# Mutating a minibinder against a Bacteroidota lipocalin-like protein

The target is a lipocalin-like domain-containing protein from Bacteroidota.

Target sequence: MKKMLTLSLCMILLLSAFSCKKKSVESAFNGTWELRYIEGIQIAGADPNFKAGNGNVLKFSESNYERYVDHQLIDSGTFAFQKEEVRINNSQSNYSILLKNNEKVYINLSGKKLIVFYGQIAADGVENHYEKQ

Starting binder sequence: DERLRRAEAAAEKVRRLYGAEVRRVGPRRFEITITDSDGESHRIELLASGDLAIPPKPSPYALPVITDILVVLRRR

A model of the two together, with the target as the first chain:
């Protein structure tokens, strides 16, 4: 009887380890992310910095996202993510996000900072730099 | 004409996402008018070449919209 209980506990711990790793990444995404800076905007006189409370927000909740611009919901849907490291702009992604309509976006998620890469800056691309709230 | 198709797609994206008014003001020119949460109008002219005509010192509201346009114009 104790051997079967021990085997069951080990099996539960192994399953928990796999679930915990996926949940850790999901927990890192989950929350509200506020836009603070756009890198690569080449427009004369543009101020690429955004103050706290600016209303440009990404929300991730489990497998759903919402995108706000100027406090208005402009896009929502489901998302999935995967680890994907690609060199981009003198930086590197660590994940990609698959959005609705098979739109794929490279990101760098590090602590309370999220960078969303929209192409190469040298090719008129930009990076949106978010902070977790 | 691939450039024109991309300009049309960019204008349509902005119309759909932001409820923008999109007017074709020439065979290769689009006028995009977007109203922010304060009721202020912002105008962007988009050319099939991919050029944008933006006022000096654009509003911070306009920058995310311009980003959405650029993403479509660069799509390959």
């Amino acid at each position: 009887m104790k051997k079967m209980l021990t085997l069951s506990l080990c099996m539960i711990l192994l399953l928990s380890a796999f679930s915990c790793k996926k949940k850790s990444v999901e927990s890192a995404f989950n929350g509200t992310w506020e836009l603070r800076y756009i890198e690569g905007i080449q427009i004369a006189g543009a101020d690429p910095n955004f103050k706290a409370g600016n209303g440009n927000v990404l929300k991730f909740s489990e497998s759903n996202y919402e995108r706000y611009v100027d406090h208005q919901l402009i896009d929502s849907g489901t998302f999935a993510f995967q680890k994907e490291e690609v060199r981009i702009n003198n930086s590197q992604s660590n994940y990609s996000i698959l959005l609705k309509n098979n739109e794929k976006v490279y990101i760098n998620l590090s602590g309370k900072k999220l960078i969303v890469f929209y192409g190469q800056i040298a090719a008129d691309g930009v990076e949106n730099h978010y902070e977790k709230q | 004409d691939e450039r024109l198709r991309r300009a049309e797609a960019a204008a349509e994206k902005v119309r759909r996402l932001y409820g923008a008014e999109v007017r074709r003001v020439g065979p290769r020119r689009f006028e995009i008018t977007i109203t922010d949460s304060d009721g202020e109008s912002h105008r962007i002219e988009l050319l099939a070449s991919g050029d944008l005509a933006i006022p000096p010192k654009p509003s911070p509201y306009a920058l995310p919209v311009i980003t959405d346009i650029l993403v479509v114009l660069r799509r390959r």

All structures and outcomes described here are model predictions, not experimental results.

## Round 1: tyrosine 61 to phenylalanine, aspartate 68 to asparagine, arginine 74 to lysine

In the starting binder, the first parent, Tyr61 rests against target Val69 and Asp70, Asp68 forms a salt bridge with target Arg67, and Arg74 touches target Ala123 and Gly125. Together, the mutations are predicted to weaken binding greatly and are dropped. No reliable pose emerges, and no single change can be blamed.

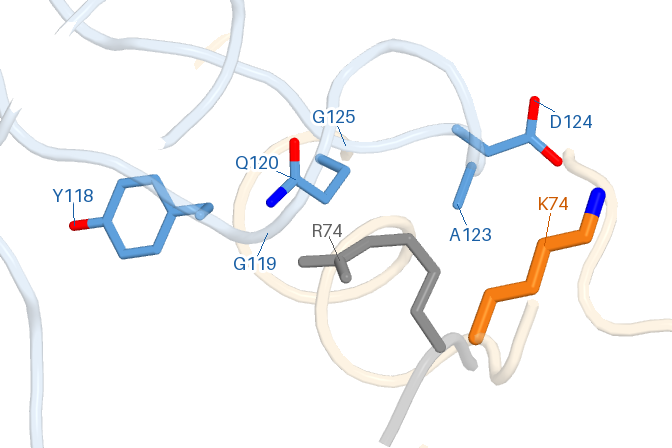
Arginine 74 to lysine, overlaid on the parent's pose, with the old side chain gray, the new one orange, and target residues including Ala123 and Gly125 blue. Dashes in these pictures mark polar contacts in a single prediction; the text follows the consensus of the predictions, so the two can differ.

## Round 2: isoleucine 54 to leucine

Ile54, in a binder loop, lies against target Ile43. The variant ranks higher and becomes the parent. Leucine keeps that contact, while binder Leu63 gains target Ala46, binder Arg75 pairs with target Glu103, and binder Pro58 leaves Ile43. Shifting the side chain's branch point may let the loop settle more favorably.

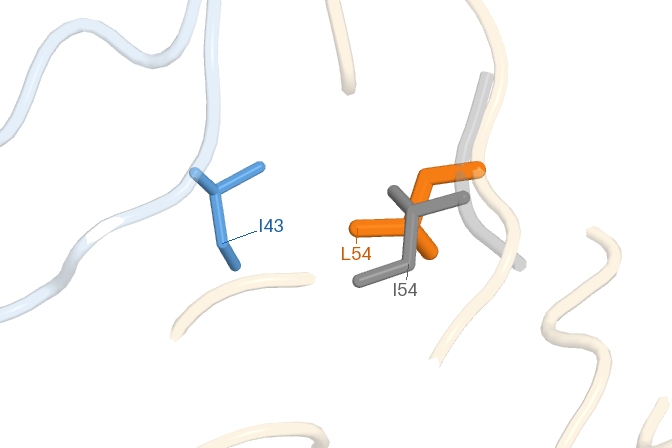
Isoleucine 54 to leucine, beside target Ile43.

## Round 3: aspartate 68 to asparagine

Asp68, on the binder's second helix, pairs with target Arg67. Predicted binding is far weaker with the neutral amide, so the parent stays. The variant cannot be placed reliably; the lost charge may matter, or asparagine may simply suit this helical site poorly.

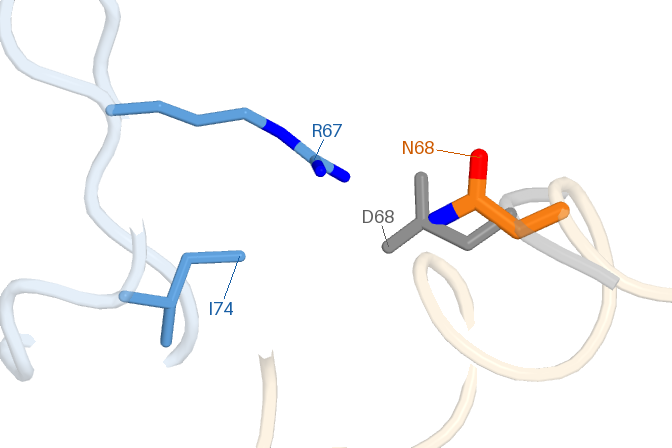
Aspartate 68 to asparagine, overlaid on the parent's pose near target Arg67 and Ile74.

## Round 4: aspartate 68 to serine

A small hydroxyl side chain replaces the same partner of target Arg67. This mutation is predicted to be very harmful and is discarded. The pose is again uncertain, and serine possibly offers too little surface to compensate for the salt bridge.

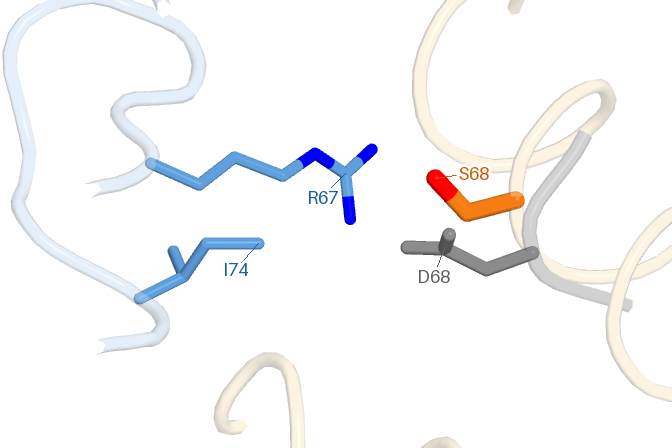
Aspartate 68 to serine, overlaid on the parent's pose near target Arg67 and Ile74.

## Round 5: arginine 75 to leucine

Arg75, in the binder's tail, forms a salt bridge with target Glu103. The variant ranks lower and is not kept. Leucine reaches target Tyr118 and Gly119, but binder Arg74 loses its hydrogen bond to the target's Ala123 backbone. The new packing apparently does not repay the polar contacts lost.

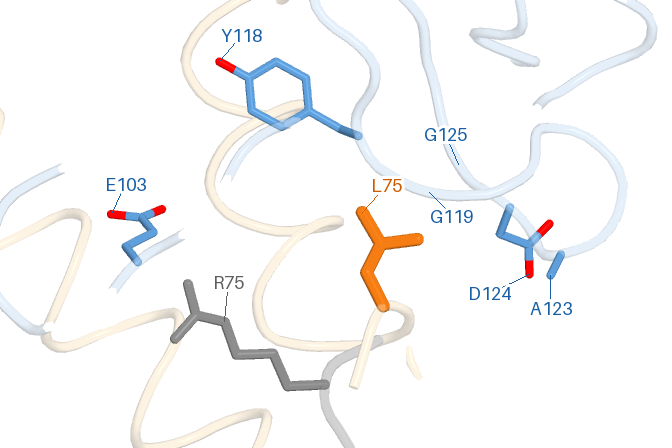
Arginine 75 to leucine, with target Glu103, Tyr118, Gly119 and Ala123.

## Round 6: proline 60 to histidine, proline 64 to valine, leucine 70 to arginine

Along the binder's second helix, Pro60 grazes target Phe50, Pro64 meets target Phe50 and Val69, and Leu70 just reaches target Val126. The combination is predicted to strengthen binding and is carried forward.

His60 lies against target Asp47 and Phe50 and hydrogen-bonds to the target backbone at Asp47 and Asn49. Val64 keeps proline's partners, and Arg70 bonds to the backbone of target Ile41, though binder Leu63 leaves Phe50. The added hydrogen bonds may help, as may removing prolines from a helix, but their effects cannot be separated.

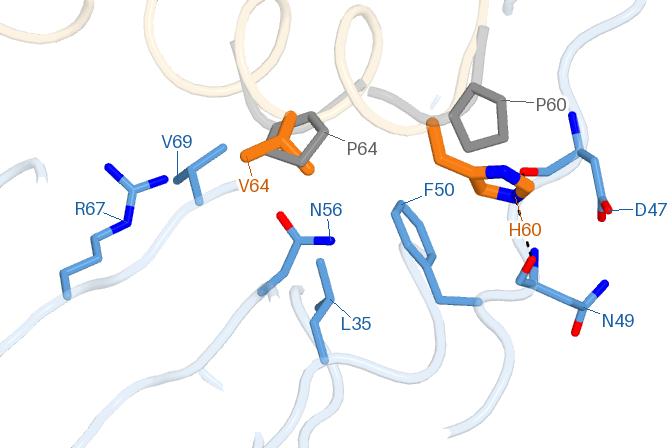
Proline 60 to histidine and proline 64 to valine, with target Asp47, Asn49, Phe50 and Val69.

## Round 7: aspartate 38 to alanine

Binder loop residue Asp38 has no lasting contact with the target. The mutation is predicted to be harmless but no improvement, and the parent stays. Alanine also finds no partner, which probably explains the indifference.

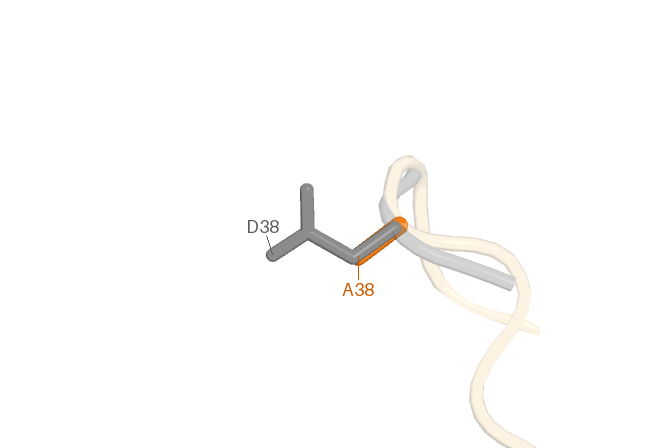
Aspartate 38 to alanine, with no target residue close enough to draw.

## Round 8: serine 37 to glutamate, histidine 60 to arginine, valine 64 to threonine

In the parent, Ser37 hydrogen-bonds to target Asp70, His60 engages target Asp47, Asn49 and Phe50, and Val64 touches target Phe50 and Val69. The variant ranks far lower and is dropped.

Arg60 gains a salt bridge with target Asp47, but Glu37 puts a negative charge beside target Asp70, and Thr64 loses target Phe50. Binder Thr67 and Arg70 also release target Val126 and Ile41, respectively. Repulsion and poorer packing are plausible causes, though neither is isolated.

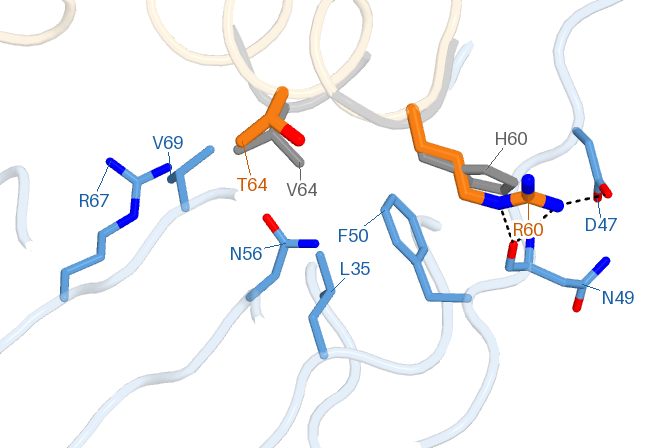
Histidine 60 to arginine and valine 64 to threonine, with target Asp47, Asn49, Phe50 and Val69.

## Round 9: tyrosine 18 to leucine, serine 37 to isoleucine, arginine 74 to isoleucine

Tyr18, on the binder's first helix, covers target Val69 and Ile74, while Ser37 bonds to target Asp70. Binder Arg74 touches target Gly119 and Gly125 and bonds to the Ala123 backbone. The set is predicted to diminish binding sharply and is rejected. Without a dependable pose, the cause remains unresolved.

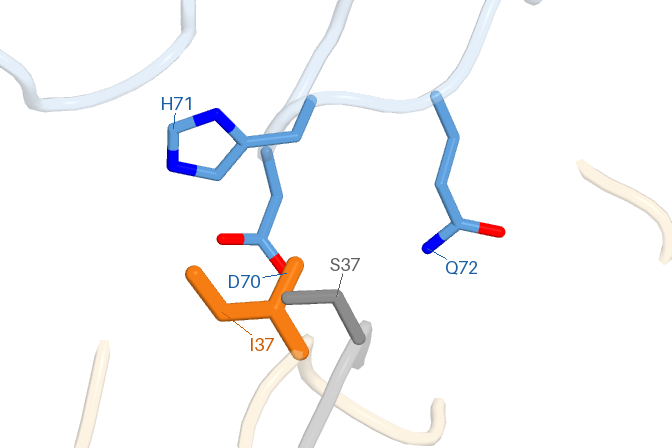
Serine 37 to isoleucine, overlaid on the parent's pose near target Asp70, His71 and Gln72.

## Round 10: tyrosine 61 to lysine

Tyr61, on the binder's second helix, leans on target Val69 and Asp70. With lysine, predicted binding is weaker, so tyrosine stays. Lys61 touches Asp70 without forming a salt bridge and loses Val69, while binder His60 no longer packs against target Asp47. A broad ring seems more useful here than a complementary charge.

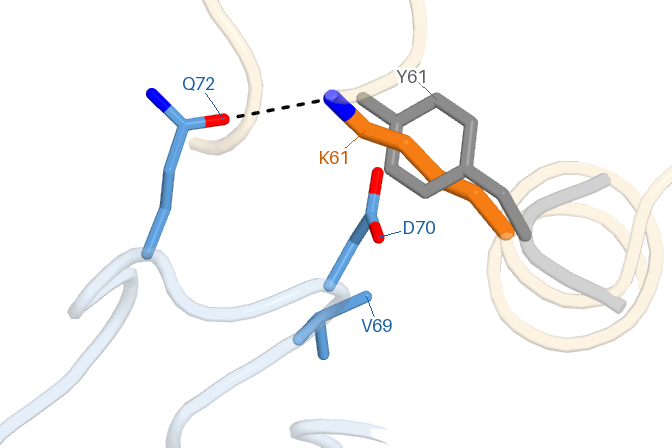
Tyrosine 61 to lysine, with target Val69, Asp70 and Gln72.

## Round 11: arginine 70 to glutamine

Binder Arg70 hydrogen-bonds to the backbone of target Ile41. Glutamine is predicted to boost binding and joins the parent. It bonds to the target backbone at Gly40 and Asp124 and rests on target Val126. An amide can both donate and accept hydrogen bonds, which may suit it to bridging these loops.

Binder Leu63, Thr67 and Arg74 also gain target Phe50, Ile38 and Tyr118, respectively. The tail gives up Arg74's bond to target Ala123 and Arg75's salt bridge with target Glu103.

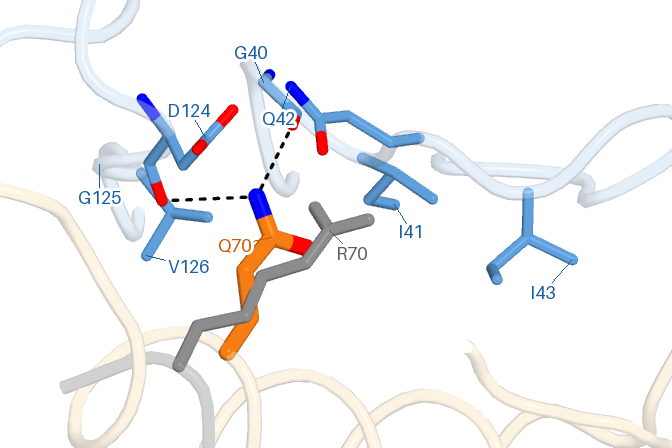
Arginine 70 to glutamine, with target Gly40, Ile41, Asp124 and Val126.

## Round 12: leucine 52 to aspartate

Leu52, on a binder strand, only brushes target Ile43. The variant ranks far lower and is discarded. Aspartate finds no stable partner, and packing is lost between binder Leu17 and target Asp75 and between binder His60 and target Asp47. These changes hardly explain so large a drop; a charge here might disturb the binder's own fold.

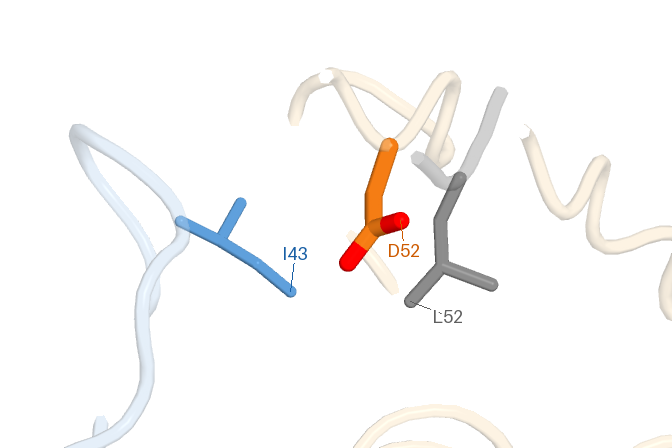
Leucine 52 to aspartate, near target Ile43.

## Round 13: arginine 75 to isoleucine

Binder Arg75 now lies against target Ala123, their backbones joined by a hydrogen bond. The mutation is predicted to be harmful, and arginine stays. Isoleucine makes no persistent contact, and binder Gln70 loses target Gly40, Asp124 and Val126. As with leucine, a hydrophobic residue here seems to unsettle nearby polar contacts.

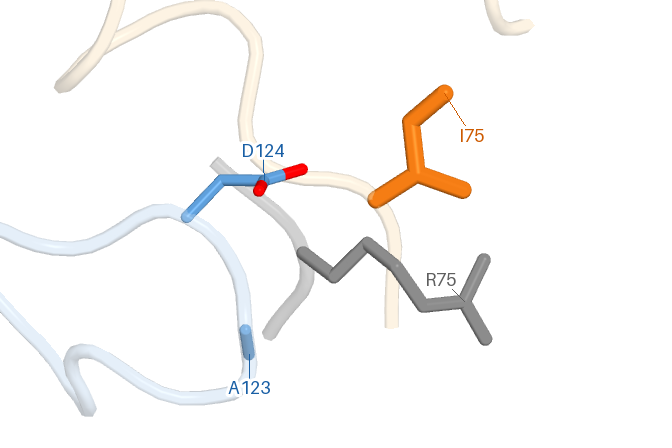
Arginine 75 to isoleucine, with target Ala123 and Asp124.

## Round 14: arginine 74 to glutamine

In the binder's tail, Arg74 touches target Tyr118, Asp124 and Gly125. Predicted binding is essentially unchanged, and the parent is retained. Glutamine keeps Asp124 and Gly125, suggesting that the positive charge is dispensable.

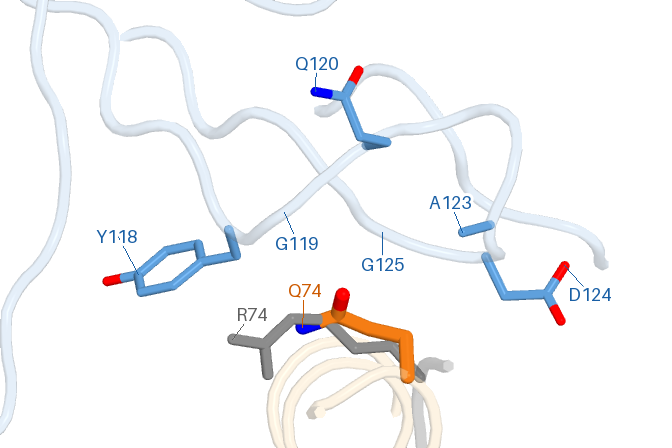
Arginine 74 to glutamine, with target Tyr118, Asp124 and Gly125.

## Round 15: leucine 63 to isoleucine

Leu63, on the binder's second helix, nestles among target Ile41, Ala46 and Phe50. Its isomer is predicted to weaken binding severely and is not adopted. No trustworthy pose results. Branching next to the backbone may fit this hollow poorly or strain the helix.

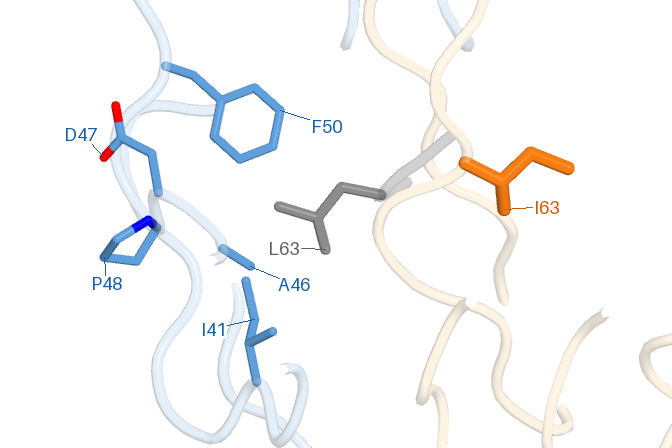
Leucine 63 to isoleucine, overlaid on the parent's pose near target Ile41, Ala46 and Phe50.

## Round 16: aspartate 68 to threonine

Binder Asp68 still pairs with target Arg67. The variant ranks about level with the parent, which stays. Threonine has no steady partner, while binder Ser37, Gln70 and Arg74 gain contacts and binder Leu17 and Pro58 lose some. The salt bridge thus appears dispensable in this parent. Mutations adopted since the asparagine and serine rounds may cushion its loss, or threonine may fit better.

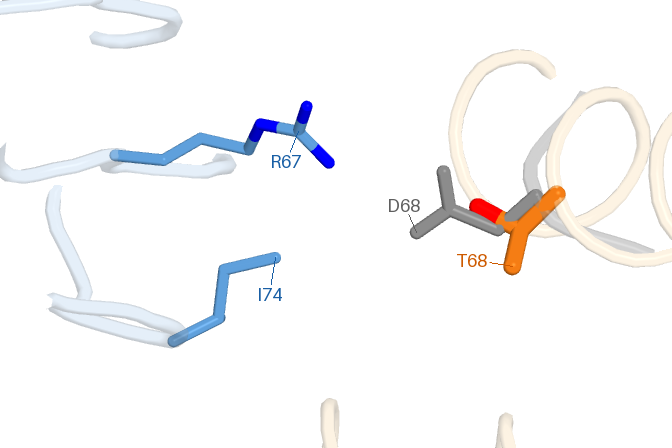
Aspartate 68 to threonine, near target Arg67 and Ile74.

## The final design and what the predictions favor

The best design comes from round 11 and ranks far higher than the start. It carries isoleucine 54 to leucine, proline 60 to histidine, proline 64 to valine and leucine 70 to glutamine, the last by way of arginine.

Final binder sequence: DERLRRAEAAAEKVRRLYGAEVRRVGPRRFEITITDSDGESHRIELLASGDLALPPKPSHYALVVITDIQVVLRRR

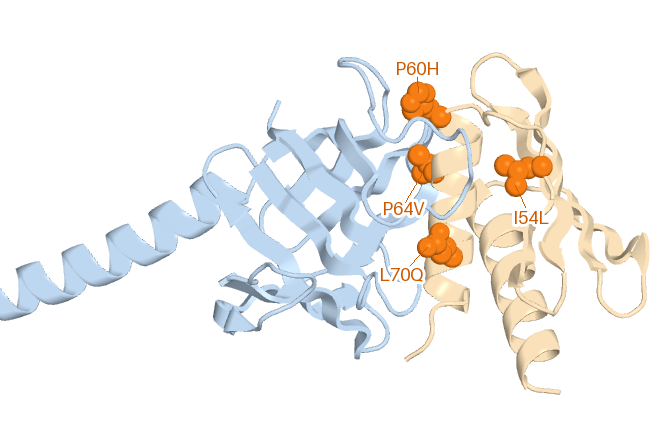
The final complex, with the target pale blue, the binder pale orange, and side chains that differ from the start as orange spheres.

The predictions favor a helix that lays nonpolar side chains across target Ile41, Phe50 and Val69: leucine at binder position 63, tyrosine at 61 and valine at 64. Beside it, binder Leu54 covers target Ile43, and binder Tyr18 covers target Val69 and Ile74. Polar groups that reach the target's loop backbones are also favored, most clearly binder Gln70 and possibly His60, which, like Val64, is supported only in combination. Binder Ser37 supplies a small hydrogen-bonding partner for target Asp70.

On the binder, position 68 takes aspartate or, in the final parent, threonine, while 38 tolerates alanine and 74 glutamine. The predictions disfavor isoleucine at 63, lysine at 61, aspartate at 52, hydrophobic replacements for Arg75 and, at least in an early parent, asparagine or serine at 68. An acid at 37, facing target Asp70, is probably also best avoided.